# Fitting a helical minibinder to an acidic surface

The target is a putative beta-lactamase-inhibitor-like, PepSY-like domain-containing protein from Euzebyella marina. Its binding site is crowded with aspartates and glutamates, mostly on strands. These carboxylates are well solvated, so a binder must repay the cost of displacing their water. Ours has 65 residues and two helices.

Target sequence: MVMNIKNFFWGLSLLALSIVSCSDDDDINANEVPQAVDATFNQTFPNATDIEWEAKNNKYEVEFDIETIDHKALIASDGSIEQYKYDIVATELPAEVTSKLSTDYPNNRLDDSEVLKIGTQTYYQVELENEPQDIYLVFQEDGEINSEVTYFQ

Starting binder: PPPTRRERQQMINKPIRPILSKIIKYKQHRIRVLEAMGLTGSAEYKMLQRQIAILKALKLQLRNQ

Computed backbone of the complex, before any changes:
Amino acid sequence: MVMNIKNFFWGLSLLALSIVSCSDDDDINANEVPQAVDATFNQTFPNATDIEWEAKNNKYEVEFDIETIDHKALIASDGSIEQYKYDIVATELPAEVTSKLSTDYPNNRLDDSEVLKIGTQTYYQVELENEPQDIYLVFQEDGEINSEVTYFQ
Amino acid sequence: PPPTRRERQQMINKPIRPILSKIIKYKQHRIRVLEAMGLTGSAEYKMLQRQIAILKALKLQLRNQ
């Protein structure tokens, strides 16, 4: 579904066929999310477009755009938002984070920069190119790495 | 150089959708730069909008259902 809100109306006839698709990493239609999840999402992100839902364990992930900025949220079945993230460009990282990257990771290309929101806390997460696998870091606004916060994929 | 047979096999075994998402993200970044420059009427801006739409359609076709 190359999806904005209008395209979901035409997907309603698929509801009965998709009901059983709730597994750890299944793509799901918007009409398959619990009412509490849908309500929280629409209240929190009313201008979202290109919305894609996925069931993750007993939680729900949603990818969407707001004004051409890619977002993802993780919402518990009771409708509470556990975390959400959105894309930024590298120049939007706090100077302390950029300085730490330059000092500690001078030879790793910065592939991705995102703001991560958990409750009232703001973090900055980055993906650095590395072999054999990429490096994922979560920074506080002050440039310190917070190893207790998991990178939101 | 074109990808080797081994590299092609690894691409087949790897989820394509996250790669498409990264490509779309970089193009959306360029869109925002052009908007800040007032270049929303430019050929580059219109080309990027088309490319993003095509990539999003492809990403949707690759959803597992």
């Amino acid at each position: 579904m190359v999806m904005n809100i209008k395209n979901f109306f035409w997907g309603l006839s698929l509801l009965a066929l998709s009901i059983v698709s709730c597994s750890d990493d299944d793509d799901i239609n918007a009409n398959e999310v619990p009412q509490a999840v849908d309500a929280t999402f629409n209240q929190t992100f009313p201008n979202a477009t290109d919305i894609e839902w996925e069931a993750k364990n007993n939680k729900y992930e949603v990818e969407f755009d707001i004004e051409t900025i890619d977002h993802k949220a993780l919402i518990a079945s009771d409708g509470s938002i556990e975390q959400y993230k959105y894309d930024i460009v590298a120049t939007e990282l706090p100077a302390e984070v950029t300085s730490k990257l330059s000092t500690d990771y001078p030879n790793n290309r910065l592939d991705d920069s995102e703001v991560l929101k958990i409750g009232t806390q703001t973090y900055y997460q980055v993906e650095l190119e590395n072999e054999p696998q990429d490096i994922y870091l979560v920074f506080q606004e002050d440039g310190e790495i917070n190893s207790e916060v998991t990178y939101f994929q | 150089p074109p990808p080797t047979r081994r590299e092609r096999q690894q691409m087949i075994n790897k989820p394509i959708r996250p790669i498409l998402s990264k490509i779309i993200k970089y193009k959306q970044h360029r869109i925002r730069v052009l908007e800040a420059m007032g270049l929303t009427g430019s050929a580059e801006y219109k080309m990027l909008q088309r490319q993003i739409a095509i990539l999003k359609a492809l990403k949707l076709q690759l959803r597992n259902q």

The structures and binding outcomes here are computational predictions, and none has been measured experimentally. Each step alters the working design, meaning the best binder so far.

## 1. Position 56

The model says leucine in place of the binder's Lys56 weakens the interface. On the second helix, the lysine forms salt bridges with target Asp50 and Asp65. Leucine cannot pair with either, which may explain why no reliable pose emerges. Lysine stays.

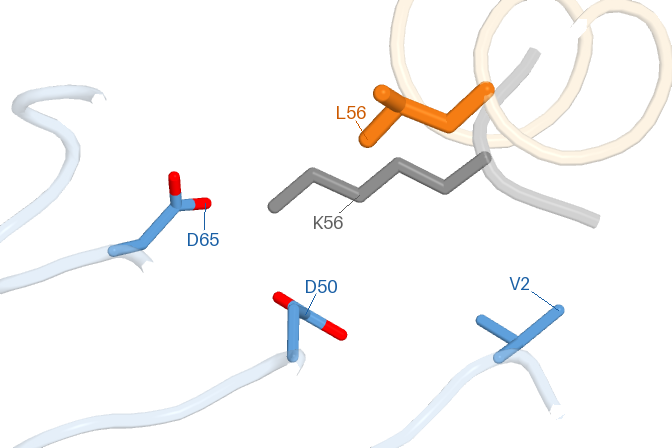
Leucine (orange) replaces Lys56 (gray) near target Val2, Asp50 and Asp65 (blue), with the variant overlaid on the earlier pose. Dashes in these pictures mark polar contacts in a single prediction; the discussion ignores those that don't recur across predictions.

## 2. Position 17

Compared with the working design, the binder with methionine in place of Arg17 shows a predicted loss of affinity. This first-helix arginine pairs with target Glu52. Methionine is long but uncharged, and the placement becomes uncertain, so arginine remains.

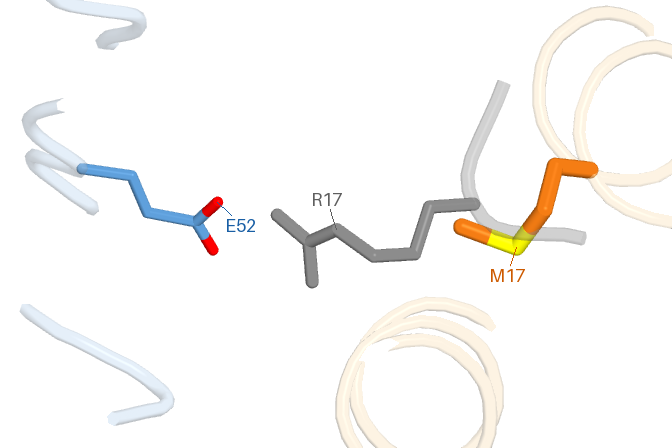
Methionine replaces Arg17 near target Glu52, overlaid on the earlier pose.

## 3. Position 60

With glutamine in place of the binder's Leu60, predicted binding is essentially unaffected. The second-helix leucine has no lasting target contact, and glutamine only grazes target Glu52. The pose shifts and binder Arg32 pairs with target Asp87, without net benefit. Leucine stays.

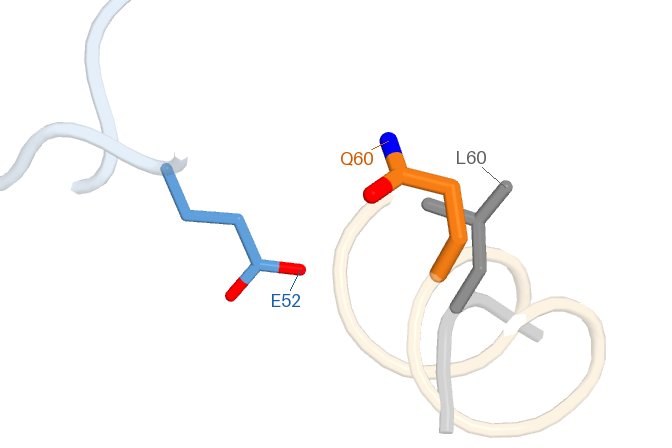
Glutamine replaces Leu60 near target Glu52, with the old binder overlaid on the new pose.

## 4. Position 35

The binder bearing methionine in place of Glu35 is predicted to engage the target more tightly. Neither side chain holds a contact from this first-helix position. As the pose shifts, binder Arg32 gains a salt bridge to target Asp87, while binder Lys25 loses its own and binder Gln28 leaves target Thr68.

Step 3 gained the same bridge without benefit, so a likelier explanation is reduced repulsion from the acidic target. Met35 is carried forward.

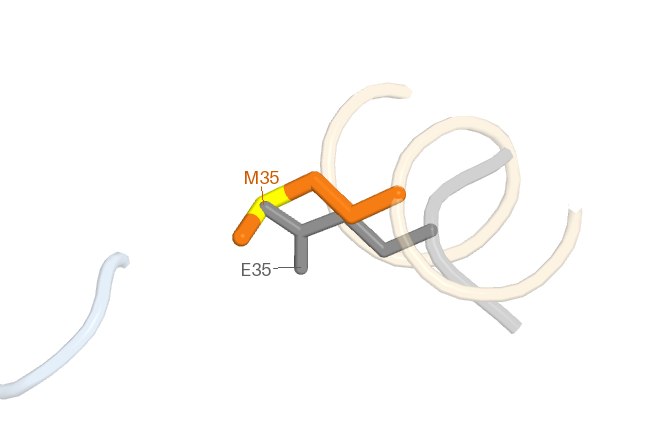
Methionine replaces Glu35, with no target residue close enough to draw.

## 5. Position 63

The model says methionine in place of the binder's Arg63 greatly weakens the interface. From the second helix, arginine packs and pairs with target Asp27 and hydrogen bonds to the backbone of target Ile28 and Trp53. Methionine offers neither charge nor side-chain donors, plausibly why no dependable pose is found. Arginine stays.

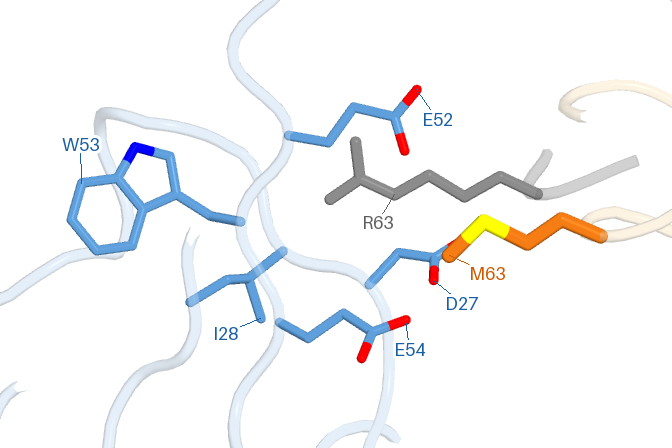
Methionine replaces Arg63 near target Asp27, Ile28 and Glu52 to Glu54, overlaid on the earlier pose.

## 6. Position 17

Relative to the working design, lysine in place of the binder's Arg17 brings a computed loss of affinity. The bridge to target Glu52 disappears, and lysine merely brushes target Asp27. In the shifted pose, binder Arg32 also loses target Asp87. Charge alone seems insufficient: arginine's reach and broad guanidinium group may matter too, and it is retained.

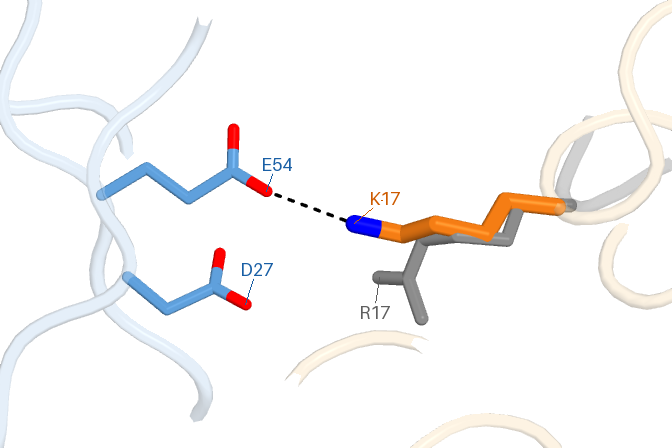
Lysine replaces Arg17 near target Asp27 and Glu54, with the old binder overlaid on the new pose.

## 7. Position 28

With arginine in place of the binder's Gln28, the modelled interaction is strongly disfavoured. The first-helix glutamine hydrogen bonds to target Asp65, whereas the variant cannot be placed with confidence. Arginine may be too large here, or compete with binder Lys56 for that aspartate. Glutamine stays.

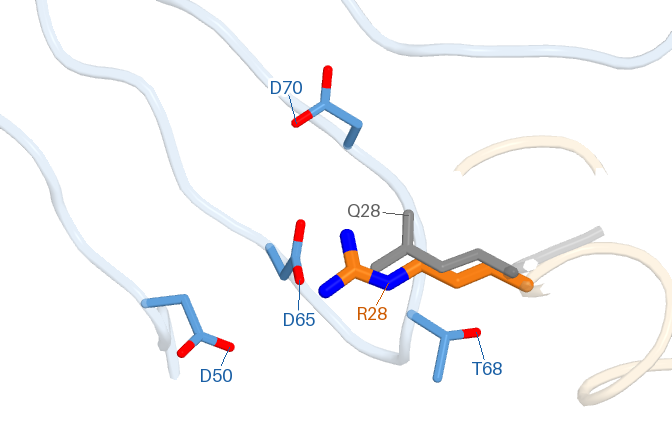
Arginine replaces Gln28 near target Asp50, Asp65, Thr68 and Asp70, overlaid on the earlier pose.

## 8. Positions 15 and 29

The binder bearing alanine in place of Pro15 and arginine in place of His29 is expected to engage the target more tightly. Both sit in the first helix, where position 15 makes no steady contact before or after.

Histidine hydrogen bonds to target Asp87. Arginine forms a salt bridge there, reaches the backbone of target Ile88 and keeps the packing against target Val89. The pose shifts, and binder Lys25 regains Asp87. Alanine may also steady the helix, so the credit cannot be divided. Both are kept.

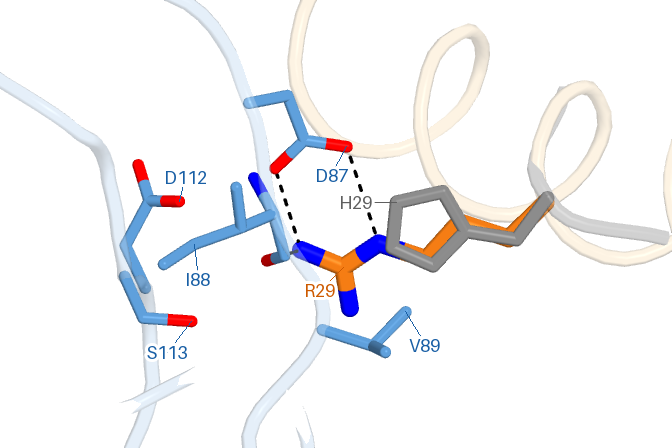
Arginine replaces His29 near target Asp87, Ile88, Val89, Asp112 and Ser113.

## 9. Positions 21 and 26

The model says alanine in place of the binder's Ser21, with lysine in place of its Tyr26, strengthens the interface. On the first helix, alanine gives up a faint contact with target Glu63. Lysine trades tyrosine's backbone hydrogen bond to target Asp111 for a salt bridge with that residue, though it approaches the like charge of target Arg109.

The pose moves, and binder Lys25 loses its bridge to target Asp87. The new ion pair or alanine's helix preference could explain the gain. Both carry forward.

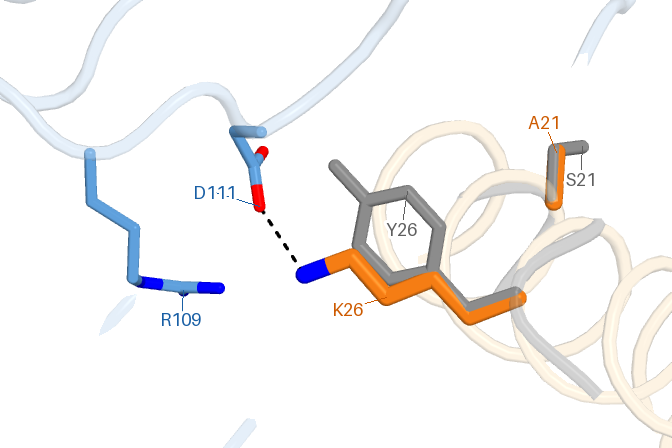
The Lys26 and Ala21 substitutions are shown with target Arg109 and Asp111, with the old binder overlaid on the new pose.

## 10. Position 31

Compared with the working design, leucine in place of the binder's Ile31 shows no real change in predicted affinity. Both isomers only skim target Thr68 from the first helix, so branching apparently matters little. Isoleucine stays.

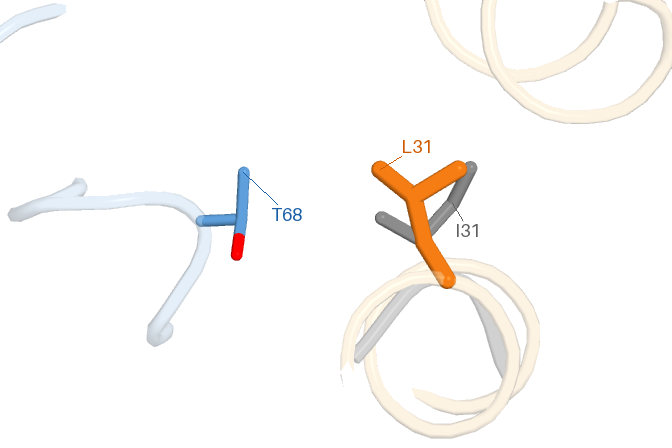
Leucine replaces Ile31 beside target Thr68.

## 11. Positions 31 and 54

With leucine in place of the binder's Ile31 and glutamate in place of its Ile54, computed binding is about the same. Leucine again skims target Thr68. Position 54, on the second helix, holds no contact either way, which may be why an acid is tolerated. Neither is adopted.

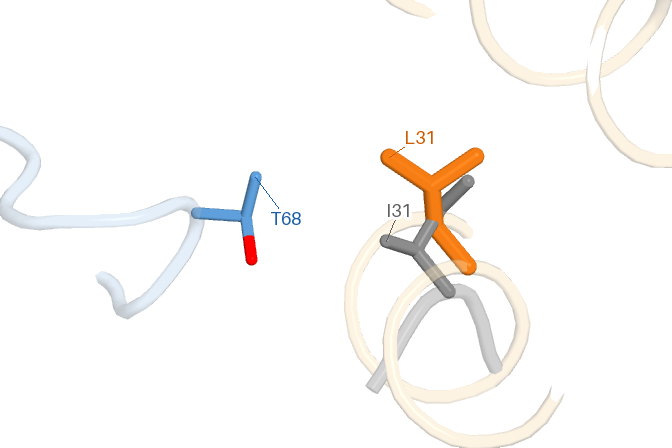
Leucine replaces Ile31 beside target Thr68 in the double variant.

## 12. Positions 5 and 54

The binder bearing proline in place of Arg5 and glutamate in place of Ile54 is predicted to engage about as tightly as the working design. The pose shifts, but neither position has a steady contact. Proline may be tolerable so near the start of the first helix. Neither is kept.

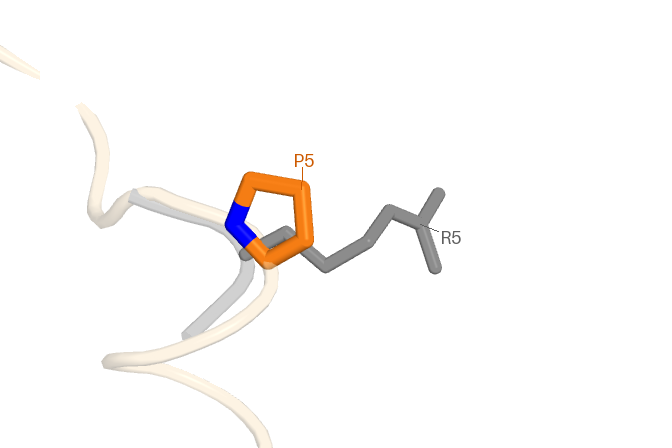
Proline replaces Arg5, with the old binder overlaid on the new pose and no target residue close enough to draw.

## 13. Position 18

The model says alanine in place of the binder's Pro18 strengthens the interface. Neither residue holds a target contact, but others change. Binder Lys14 pairs with target Glu54, binder Arg17 with target Asp27, and binder Arg32 packs against target Thr68. Binder Lys22 and Lys59 lose bridges to target Asp111 and Glu63, respectively.

Proline lacks the amide hydrogen that a helix uses, so alanine may regularize the first helix and position its neighbours better. Ala18 joins the working design.

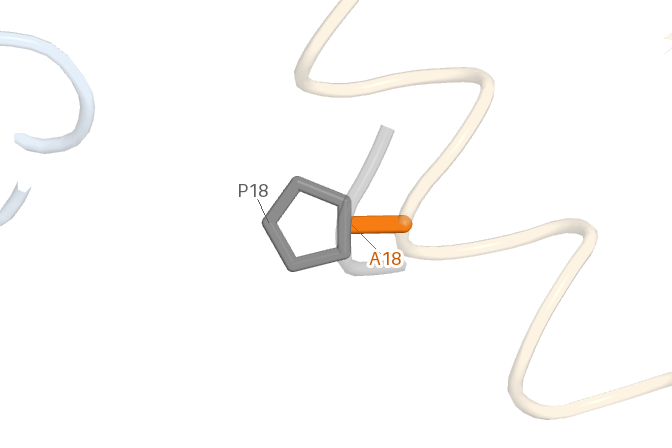
Alanine replaces Pro18, with no target residue close enough to draw.

## 14. Positions 32 and 59

Against the working design, tyrosines in place of the binder's Arg32 and Lys59 show a large predicted loss of affinity. Arg32 pairs with target Asp87, packs against target Thr68 and Ile69, and hydrogen bonds to the Thr68 backbone. On the second helix, Lys59 now pairs with target Glu52. The variant has no trustworthy pose, and either lost charge or added ring could be responsible. Both are rejected.

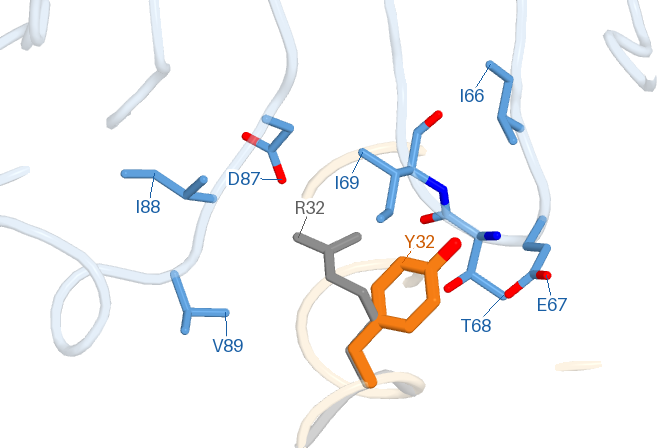
Tyrosine replaces Arg32 near target Ile66 to Ile69 and Asp87 to Val89, overlaid on the earlier pose.

## 15. Positions 12 and 25

With leucine in place of the binder's Ile12 and histidine in place of its Lys25, the modelled interaction is strongly disfavoured. Both lie in the first helix, and position 12 makes no steady contact.

Lysine's salt bridges to target Asp112 and Glu114 give way to histidine's hydrogen bonds with target Asp70, Asp87 and Asp112. Binder Gln28, Ile31 and Arg32 all lose their packing against target Thr68. A mostly neutral ring probably compensates this acidic cluster poorly, though histidine is not tested alone. Neither is kept.

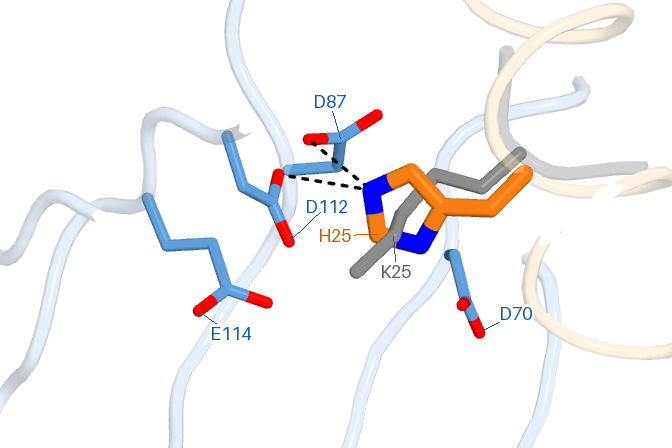
Histidine replaces Lys25 among target Asp70, Asp87, Asp112 and Glu114.

## 16. Position 1

The binder bearing asparagine in place of Pro1 is expected to engage about as tightly as before. This terminal loop position has no lasting target contact in either form. Proline stays.

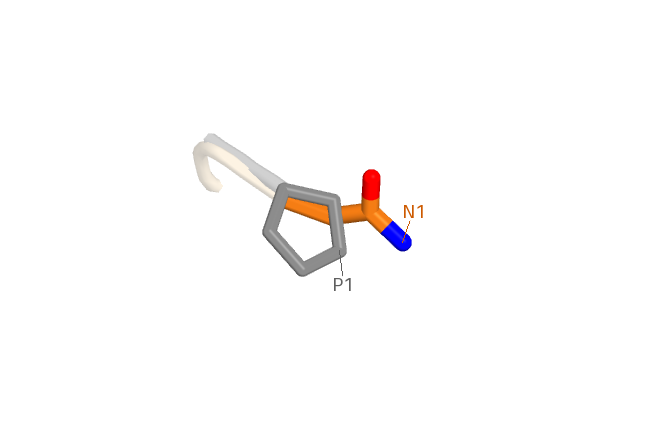
Asparagine replaces Pro1, with the old binder overlaid on the new pose and no target residue close enough to draw.

## 17. Positions 11 and 17

The model says arginine in place of the binder's Met11, with glutamate in place of its Arg17, greatly weakens the interface. Position 11, in the first helix, loses a light touch on target Val20, and position 17 loses its bridges to target Asp27 and Glu52. The pose shifts, costing binder Lys14 its hydrogen bond to the target Asp25 backbone.

Charge reversal is the likely culprit given steps 2 and 6, although Arg11 may contribute. Both are discarded.

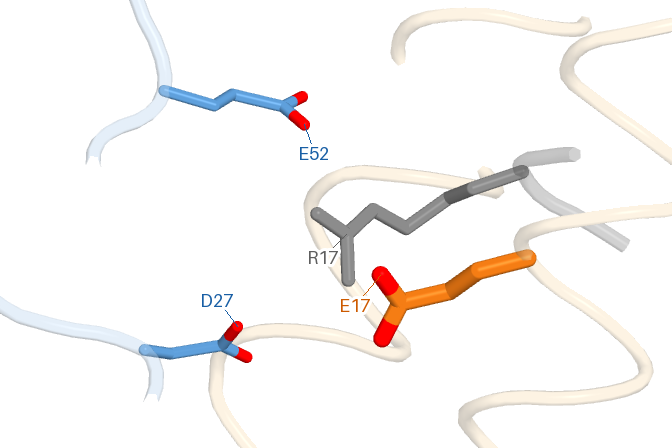
Glutamate replaces Arg17 near target Asp27 and Glu52.

## 18. Position 29

Compared with the working design, isoleucine in place of the binder's Arg29 shows a predicted loss of affinity. Arginine now bridges target Asp87 and Asp112 and hydrogen bonds to the target Asp111 backbone. Isoleucine keeps only the packing against target Val89. Binder Lys25 picks up Asp87, but binder Arg32 loses both its own bridge there and its packing on target Thr68. Nonpolar contact alone seems inadequate, so arginine stays.

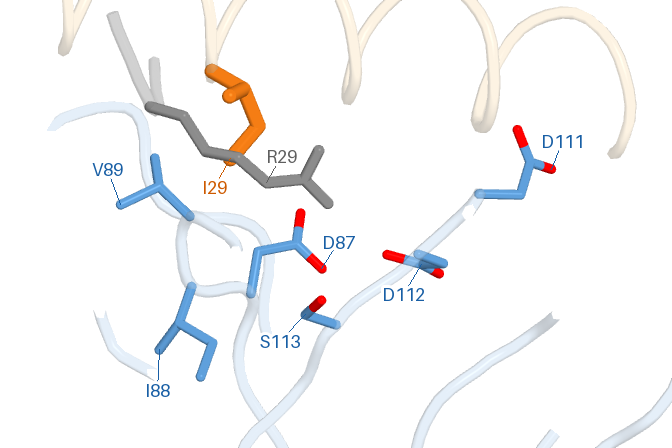
Isoleucine replaces Arg29 near target Asp87 to Val89 and Asp111 to Ser113.

## 19. Positions 29 and 59

With histidine in place of the binder's Arg29 and glutamate in place of its Lys59, predicted binding is strongly disfavoured, and no convincing pose emerges. Histidine largely removes the charge facing target Asp87 and Asp112, while glutamate puts an acid where lysine paired with target Glu52. Earlier designs docked with His29, which casts suspicion on the glutamate without isolating it. Neither is kept.

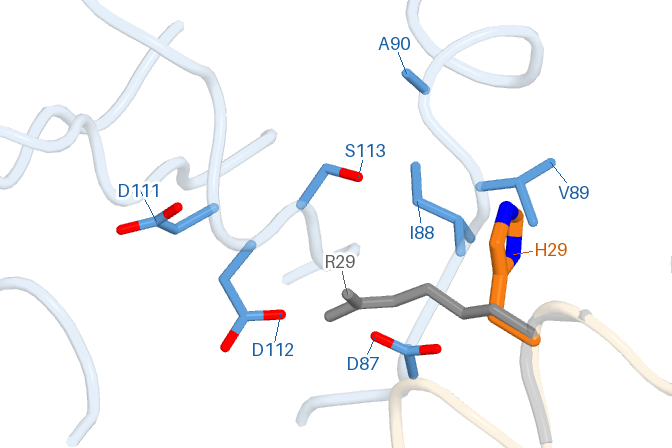
Histidine replaces Arg29 near target Asp87 to Ala90 and Asp111 to Ser113, overlaid on the earlier pose.

## What the predictions favor

The best design comes from step 13 and carries Ala15, Ala18, Ala21, Lys26, Arg29 and Met35. It is predicted to bind far better than the start, with a confidently modelled interface.

Final binder: PPPTRRERQQMINKAIRAILAKIIKKKQRRIRVLMAMGLTGSAEYKMLQRQIAILKALKLQLRNQ

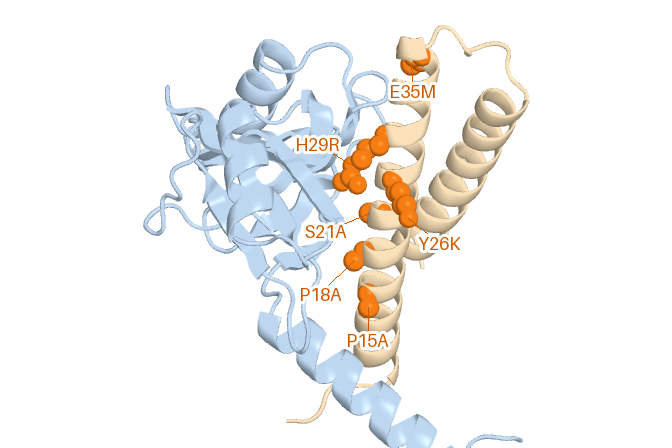
The final complex shows the target in pale blue, the binder in pale orange and the changed side chains as orange spheres.

The predictions favor long, positive side chains aimed at particular carboxylates. At one end, binder Arg17 and Arg63 share target Asp27 and Glu52, and binder Lys59 also reaches Glu52. Nearby, binder Lys56 pairs with target Asp50 and Asp65. At the other end, binder Lys25, Arg29 and Arg32 cover the target cluster of Asp87, Asp112 and Glu114. Binder Lys14 and Lys22 add bridges to target Glu54 and Glu127, though neither is varied here.

The models also favor neutral glutamine at binder position 28, alanine over proline at 18, and methionine over glutamate at 35. They argue against replacing the interface cations with neutral or acidic residues, and against assuming any positive charge will do: both lysine at 17 and arginine at 28 lower predicted affinity.